The target was a bacterial chaperone of the PqqD family, involved in lasso peptide biosynthesis. Its binding site combined a set of β-strands with an adjoining loop and helical surface.

Target sequence: MTRKLAIYQASNVVAVKDQVSSDLEGESVILHLKSGTYYGLNDVGASIWNLIQEPKKVSELREAILEEYEVEPEQCEREILELLQQLAAKELIEVKNEAVV

The binder was a nanobody (VHH) of 124 residues, with the starting sequence: EVQLVESGGGVVQPGGSLRLSCAASGFTLSDYFMYWYRQAAGIERELIAAITTRGSRFYVDSVKGRFTISRDNSENTMYLQMNSLRAEDTGLYYCARGEPGSGAIKDMNGAASWGQGTLVTVSS

Modelled complex:
């Protein structure tokens, strides 16, 4: 059984440095340099990817995506967390979960 | 049945040009990300270019500015225009089909070869 990483609204995420990416008119292609693997991102995924080139809280991502797209907030949160889990599993992001009060 | 048939390879001098074709059957080419890969002797197969379902084009740095990927949806055919060819461009060139155009993230590796590819040899 694969366990999900603990990623919350207060988590900070950032793209790893060991990658190169290209913007393709709202879509993206990422090269993970260590593995030599290419990944494609659709428009929503590319928007998130572009935001996390600098460290961002997941809550900041949610707010940015809600301003750009007409989606329900709870659905938006679930889809962001699911994508972040996939990116983390592929070693494309770093996740920082410091102690929560 | 899904088939991809590469053609247009050959022998060319450095600085020359070639146009590769990838004829697709069994699926609509524009519904998928489509790729060109190449494999030089002693080197693993590498992605060199891609075209998305929306027609956006991606190139690795080693070919950017020299190669142009394109497609003709009415002929269900993808192309690779290769200009300013160099000796290091020598290799087998494969076209490949990606996953369907849905989903937030796709792994762009592991497409099976659809035949033997088309050989490009750049020599003086």
């Amino acid at each position: 059984m694969t366990r999900k990483l603990a990623i919350y609204q207060a988590s900070n995420v950032v793209a790893v440095k060991d990658q190169v990416s290209s913007d393709l008119e709202g879509e993206s292609v990422i090269l993970h340099l260590k593995s030599g693997t290419y990944y494609g991102l659709n428009d929503v995924g590319a928007s998130i990817w572009n935001l996390i080139q600098e460290p961002k809280k997941v809550s900041e991502l949610r707010e940015a995506i809600l301003e750009e797209y007409e989606v329900e907030p709870e659905q938006c949160e679930r889809e962001i967390l699911e994508l972040l889990q996939q990116l983390a599993a592929k070693e494309l992001i770093e996740v920082k979960n410091e102690a929560v009060v | 049945e899904v088939q991809l048939v590469e053609s247009g390879g050959g022998v060319v001098q450095p600085g020359g040009s070639l146009r590769l074709s990838c004829a697709a059957s069994g699926f609509t080419l524009s519904d998928y990300f489509m790729y060109w890969y190449r494999q030089a002797a002693g080197i693993e197969r590498e992605l060199i270019a891609a075209i998305t379902t929306r027609g956006s084009r991606f190139y690795v740095d080693s070919v950017k500015g020299r190669f142009t990927i394109s497609r003709d949806n009415s002929e269900n055919t993808m192309y690779l225009q290769m200009n300013s060819l160099r000796a290091e461009d020598t290799g087998l060139y494969y076209c490949a089909r990606g996953e369907p155009g849905s989903g937030a993230i796709k792994d762009m590796n592991g497409a099976a070869s659809w035949g033997q590819g088309t050989l490009v040899t750049v020599s003086s």

Residues were numbered sequentially along each chain, not by an antibody scheme. All structures, and every judgement that a substitution strengthened, weakened or preserved binding, were computed rather than measured.

In the starting model, the binder's CDR2 lay against target L24, E27, V29 and Y38, while CDR3 ran along target residues 37 to 42 and reached the helix bearing L83. Each step modified the current lead, the best design up to that point.

Step 1 combined R to K at position 54 with S to V at position 56, both in CDR2, and seemed to hurt predicted binding. Binder R54 and S56 had been hydrogen-bonded to the backbone of target E25 and L24, respectively. The variant could not be placed reliably on the target, and the two effects could not be separated. The starting design was kept.

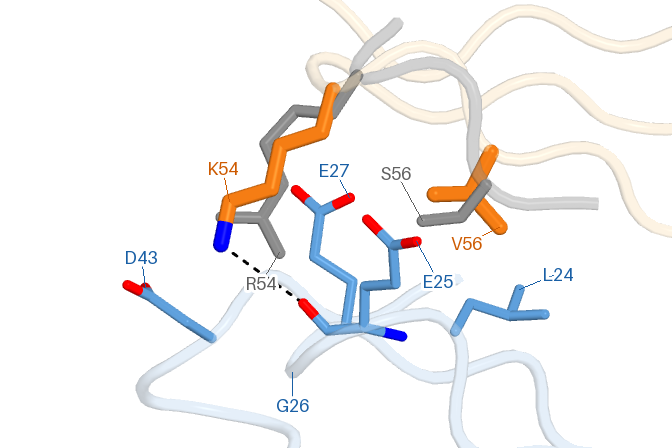
R to K at position 54 and S to V at position 56, with old side chains in gray, new ones in orange and target residues, including L24, E25 and E27, in blue. The close-ups each come from a single predicted structure, whose polar contacts are dashed; some don't hold up in repeat predictions, and the text doesn't count them.

Step 2 paired T to F at position 52 in CDR2 with K to T at position 106 in CDR3, and binding was predicted to improve. Binder T52 had touched only target E27, forming a hydrogen bond. F52 gave up that bond but covered target L24, E27, V29 and G40, while binder F58 lost contact with target S22 and L24. Position 106 kept its backbone bond to target G40. Burial of nonpolar surface by the ring may have contributed, although this step isolated neither substitution. Both were carried forward.

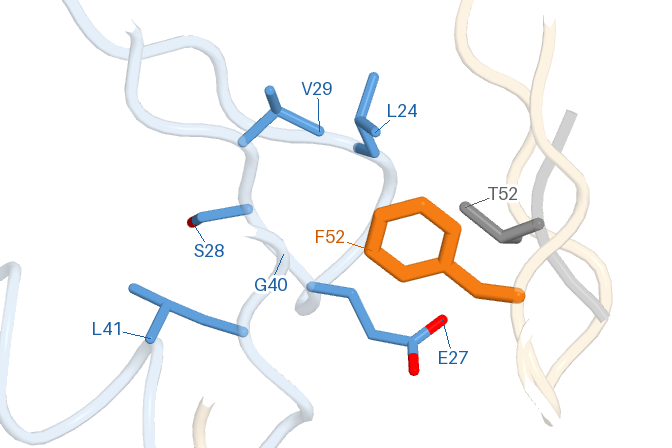
T to F at position 52, beside target L24, E27, V29 and G40.

Step 3 introduced S to K at position 56, and the prediction was, in short, much worse. The serine had rested on target L24 and formed hydrogen bonds with its backbone and with E27. Lysine may have failed to replace those bonds, but no dependable model of the complex emerged to show this. It was not retained.

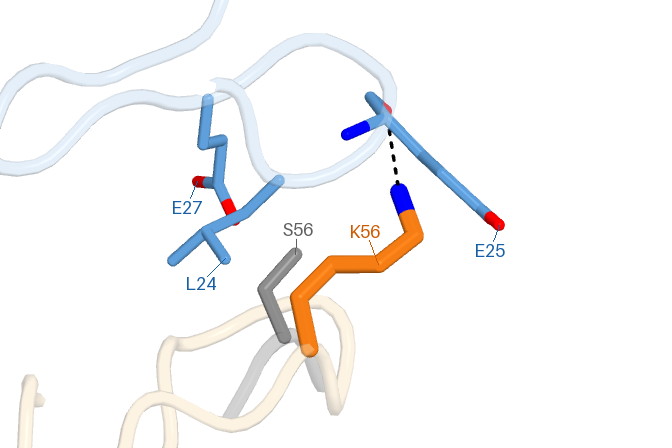
S to K at position 56, near target L24, E25 and E27.

Step 4, F to W at position 58 in CDR2, seemed to do little to predicted binding. Binder F58 lay against target V29 and Y38, and tryptophan kept both contacts while also reaching L24. Either aromatic ring apparently served this nonpolar patch, and the current lead kept F58.

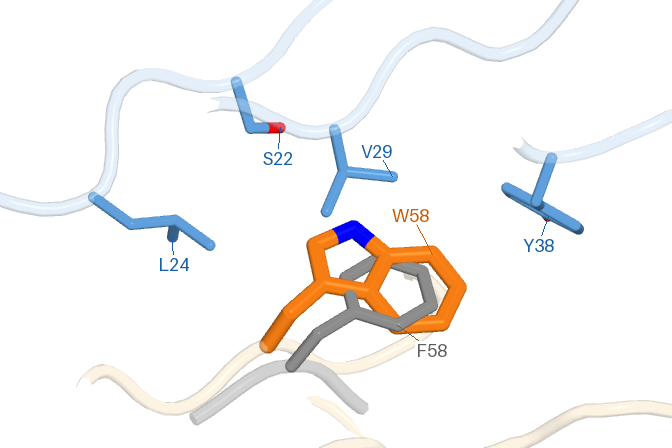
F to W at position 58, with target S22, L24, V29 and Y38.

In step 5, with T to H at position 106, binding was expected to strengthen. Both residues made the same backbone-to-backbone hydrogen bond with target G40, an interaction that does not directly involve the side chain. The contacts therefore did not explain the gain. H106 entered the current lead.

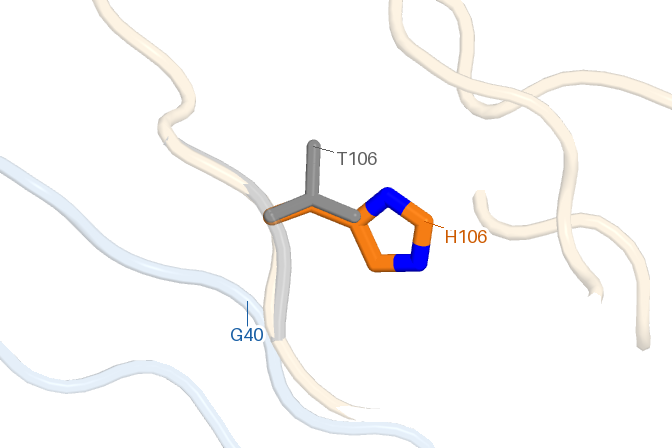
T to H at position 106, beside target G40.

Step 6 combined A to S at position 104 with I to L at position 105, both in CDR3, and the computed effect was, in a word, neutral. Binder A104 had touched target L83 and bonded to the N42 backbone, whereas serine only grazed its surroundings. L105 kept the contacts with target Y39, L41 and Q86, exchanged L83 and K90 for L87, and bonded to Q86 through its backbone. Losses and gains may have cancelled out, and neither substitution was kept.

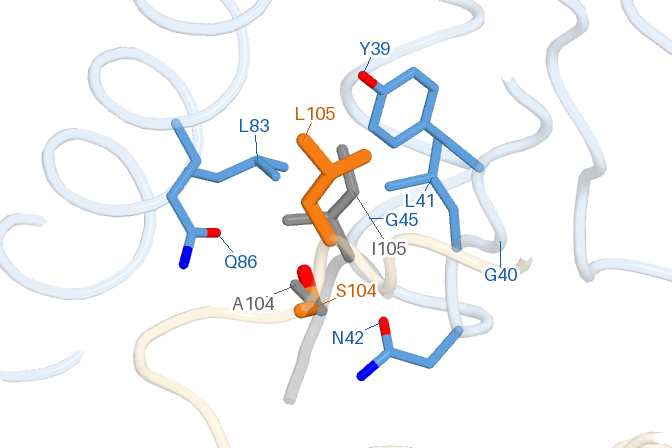
A to S at position 104 and I to L at position 105, near target Y39, L41, N42, L83 and Q86.

Step 7, F to T at position 52, appeared to hurt predicted binding severely. Threonine recovered its hydrogen bond to target E27 but lost the ring's contacts with L24, V29 and G40. The bonds from binder S56 to target E27 and from binder G103 to target N42 also disappeared. This single reversion indicated that F52 mattered in this background, plausibly through its wider packing, and F52 stayed.

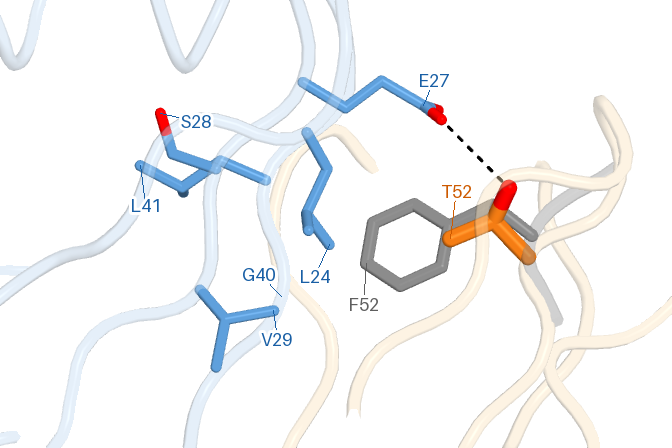
F to T at position 52, with target L24, E27, V29 and G40.

For the step 8 variant, carrying F to R at position 52 and R to M at position 57, modelled binding deteriorated sharply. Binder R57, in CDR2, had only brushed target L24, whereas F52 had covered a largely nonpolar patch. A charged group may have suited that patch poorly, but the variant had no reliable binding geometry and neither substitution was isolated. Both were discarded.

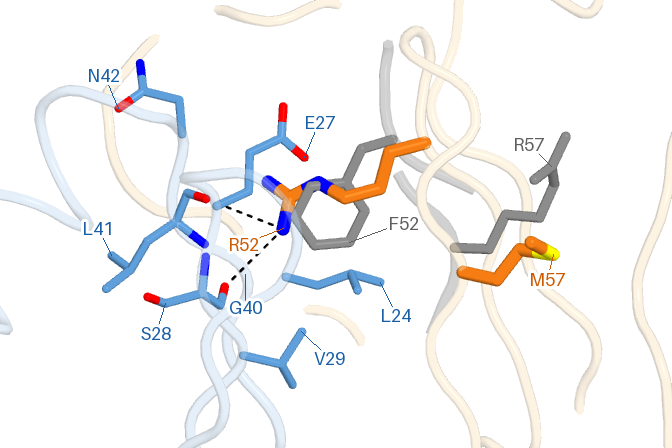
F to R at position 52 and R to M at position 57, near target L24, E27, V29 and G40.

Step 9 tested S to I at position 56, and the one-word prediction was worse. Isoleucine lay against target L24, E25 and E27 but, lacking a hydroxyl, made neither of serine's hydrogen bonds. Target G40 also lost its contact with binder F52 and gained contacts with binder H106. Packing alone seemed a poor replacement for polar bonds at position 56, and the serine remained.

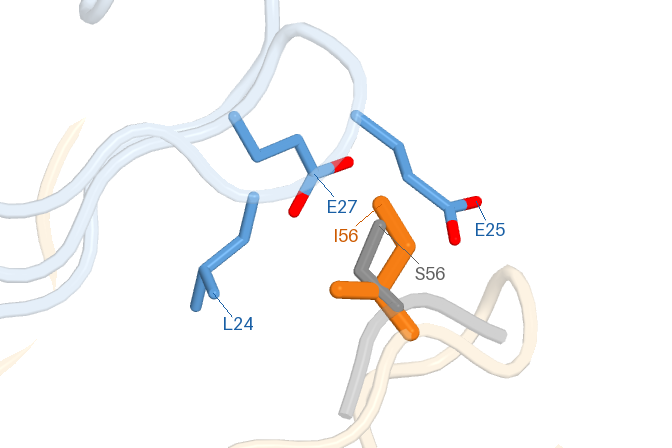
S to I at position 56, beside target L24, E25 and E27.

Step 10, F to S at position 52, seemed to do considerable harm to predicted binding. The calculation did not settle on a trustworthy complex. Serine was presumably too small to span target L24, V29 and G40 as the ring had, with nothing in this background to compensate. The current lead was unchanged.

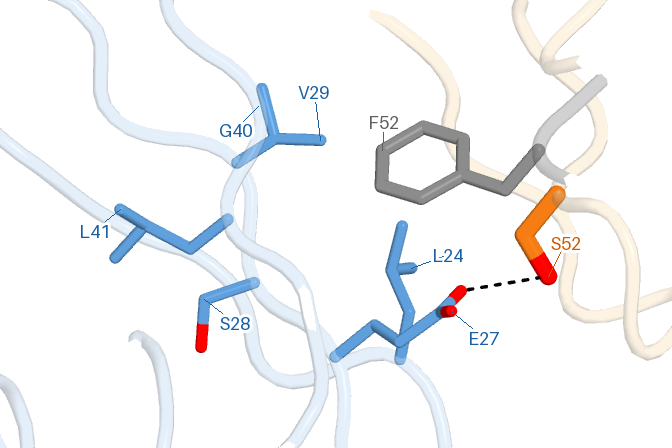
F to S at position 52, with target L24, E27, V29 and G40.

In step 11, with F to Y at position 33 in CDR1, binding was predicted to improve. Neither residue touched the target consistently. Elsewhere, binder S56 gained packing against target L24, and binder H106 gained packing and a further hydrogen bond with target G40. The added hydroxyl may have acted indirectly through the neighbouring loops, although the contacts did not establish how. Y33 was carried forward.

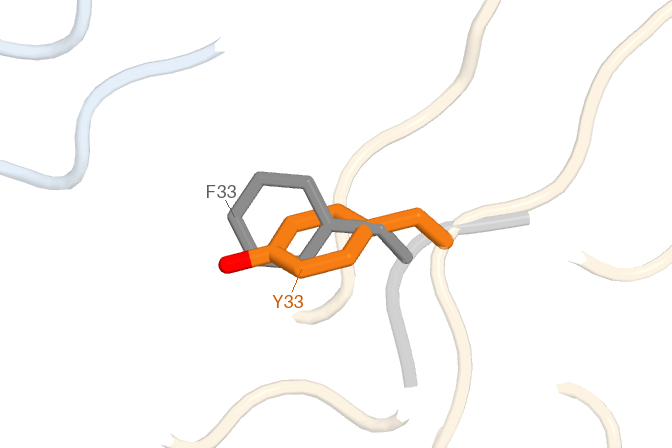
F to Y at position 33, with no target residue close enough to be drawn.

Step 12 applied F to T at position 52 to this new lead, and the computed verdict was essentially neutral. As in step 7, threonine contacted only target E27. This time, however, binder Y33 also formed a hydrogen bond to E27, and binder R54 bonded to the backbone of target E25. The two backgrounds differed only at position 33, suggesting that tyrosine supported a polar network able to offset the lost ring. With no clear gain, F52 was kept.

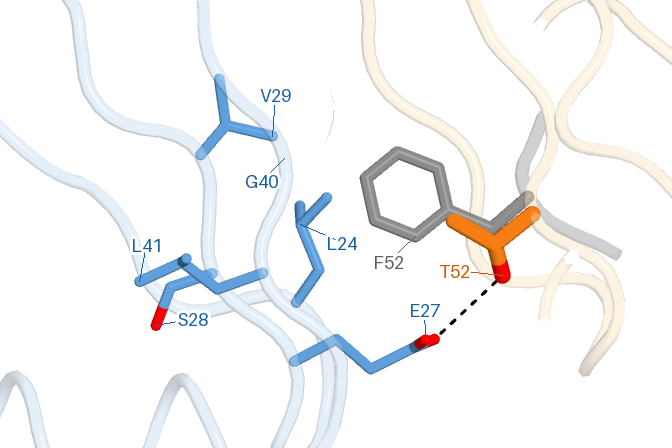
F to T at position 52, near target L24, E27, V29 and G40.

Step 13, M to Y at position 108 in CDR3, appeared to damage predicted binding badly. Binder M108 had nestled among target V29, Y38, Y39 and G40 while pairing with the Y38 backbone. No credible placement was found for the variant. A rigid, bulky ring may not have fitted the space occupied by the flexible methionine, which was retained.

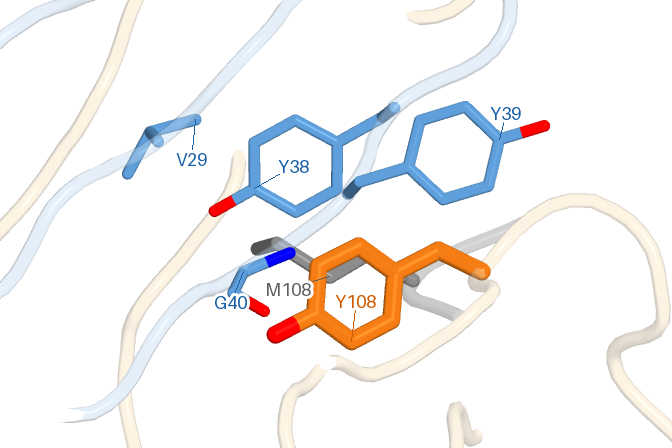
M to Y at position 108, among target V29, Y38, Y39 and G40.

For the step 14 variant, S to R at position 56, binding was expected to persist largely unchanged. Arginine preserved the hydrogen bond to the target L24 backbone, added one to the E25 backbone and engaged E27 through a salt bridge. Length and positive charge alone thus could not explain the earlier lysine result. The guanidinium group may have been better able to bond with several partners at once. The current lead kept S56.

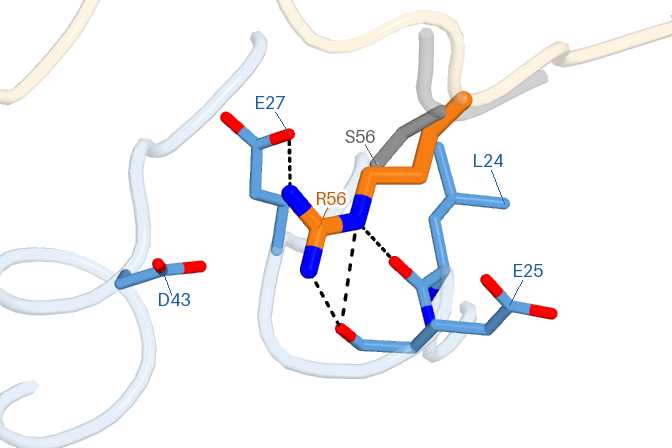
S to R at position 56, with target L24, E25, E27 and D43.

Step 15 introduced M to I at position 108, and the prediction was, briefly put, far worse. Isoleucine touched the same target residues and kept the backbone bond, and only the packing of binder N109 against target Y38 was lost. These contacts hardly accounted for so large a drop, although a β-branched side chain may have fitted less well than an unbranched one. M108 stayed.

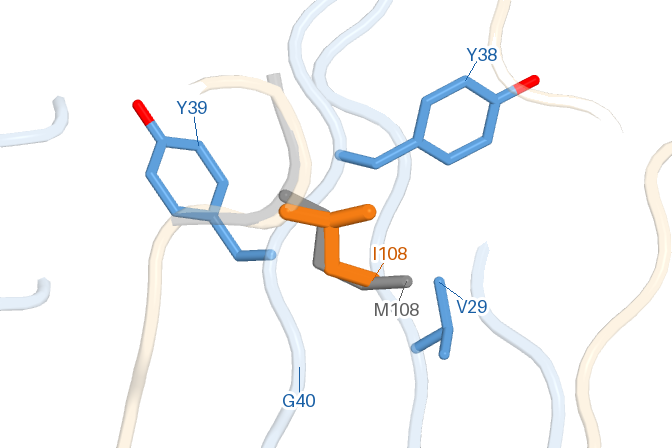
M to I at position 108, beside target V29, Y38, Y39 and G40.

Step 16, R to V at position 57, seemed to make little difference to predicted binding. Both side chains made only glancing contact with target L24. Tolerance of such a change in size and charge suggested a peripheral position, and the substitution was not adopted.

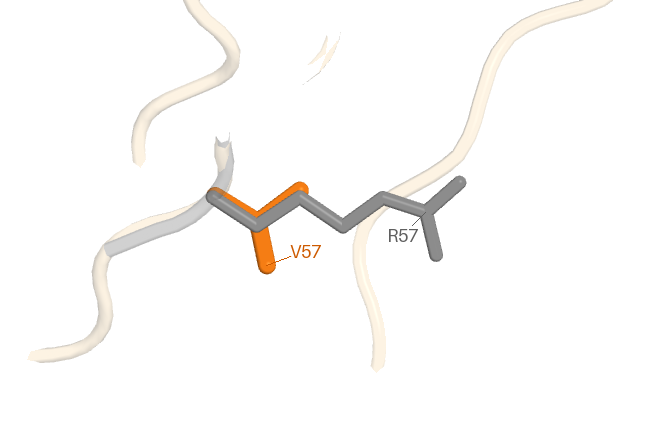
R to V at position 57, with no target residue near enough to be shown.

In step 17, with N to P at position 109 in CDR3, computed binding fell steeply. Binder N109 had lain against target T37 and Y38 and bonded to the Y38 backbone, whereas proline made no lasting contact. Binder F52 also lost its contact with target G40, and binder S56 its bond to target E27. Proline cannot donate a hydrogen bond and may have distorted the loop. A new salt bridge from binder D107 to target K90 did not compensate, and N109 was kept.

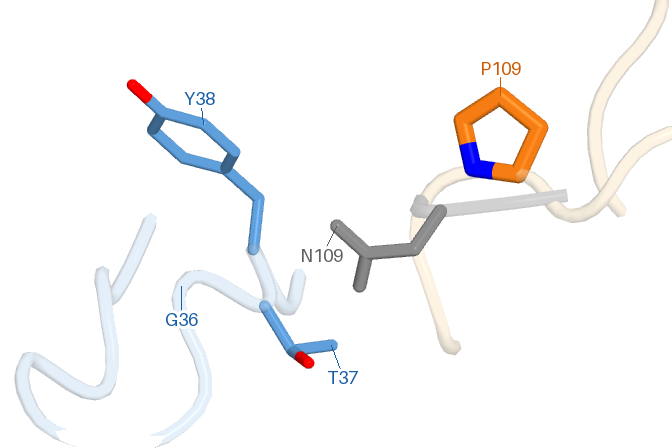
N to P at position 109, near target G36, T37 and Y38.

Step 18 tested A to W at position 104, and the prediction was, in a word, better. Alanine had packed against target L83 alone. Tryptophan kept that contact and the backbone bond to target N42, and also packed against N42, V44, I48, E79 and I80, while binder I105 gained contact with target L87. The indole probably filled a largely hydrophobic space between the helices that a methyl group could not reach. W104 was adopted.

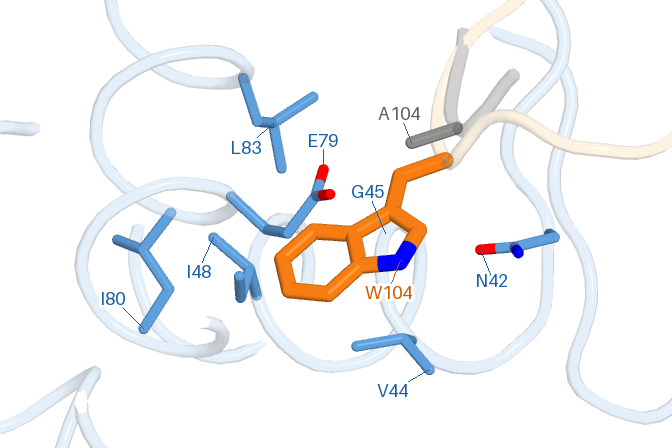
A to W at position 104, among target N42, V44, I48, E79, I80 and L83.

The step 18 variant was the best design overall, with a confidently modelled interface and far better predicted binding than the start. It carried F to Y at position 33, T to F at position 52, A to W at position 104 and K to H at position 106.

Final sequence: EVQLVESGGGVVQPGGSLRLSCAASGFTLSDYYMYWYRQAAGIERELIAAIFTRGSRFYVDSVKGRFTISRDNSENTMYLQMNSLRAEDTGLYYCARGEPGSGWIHDMNGAASWGQGTLVTVSS

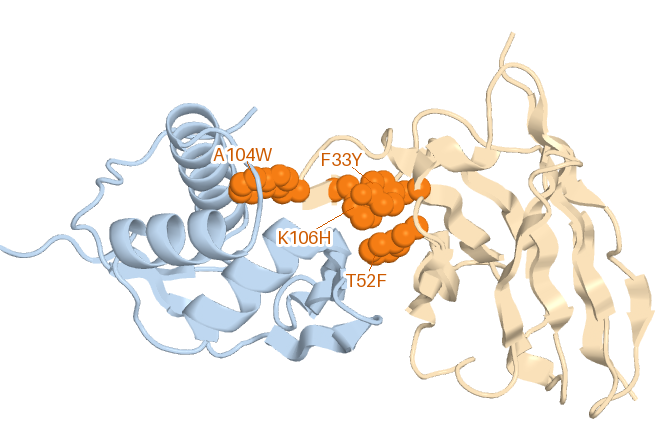
The whole final complex, with the target in pale blue, the binder in pale orange and side chains that differ from the start as orange spheres.

Taken together, the predictions favored a binder whose CDR3 backbone paired with target Y38, G40 and N42, flanked by well-fitted nonpolar side chains. These were a large aromatic at position 104 against the helices, an aliphatic residue at 105 beside target Y39 and L41, and methionine at 108 over the strands. Asparagine at 109 supplied another bond to the target backbone. Histidine at 106 and tyrosine at 33 were also preferred, for less evident reasons.

In CDR2, the models favored phenylalanine at position 52 over target L24 and V29, with threonine comparable only when binder Y33 was present. Position 56 suited serine or arginine, each able to bond with both the target L24 backbone and E27. Position 58 accepted either phenylalanine or tryptophan, and 57 tolerated valine. The predictions argued against serine at 52, lysine or isoleucine at 56, tyrosine or isoleucine at 108 and proline at 109, and less certainly against arginine at 52, lysine at 54 and valine at 56, which were tested only in pairs.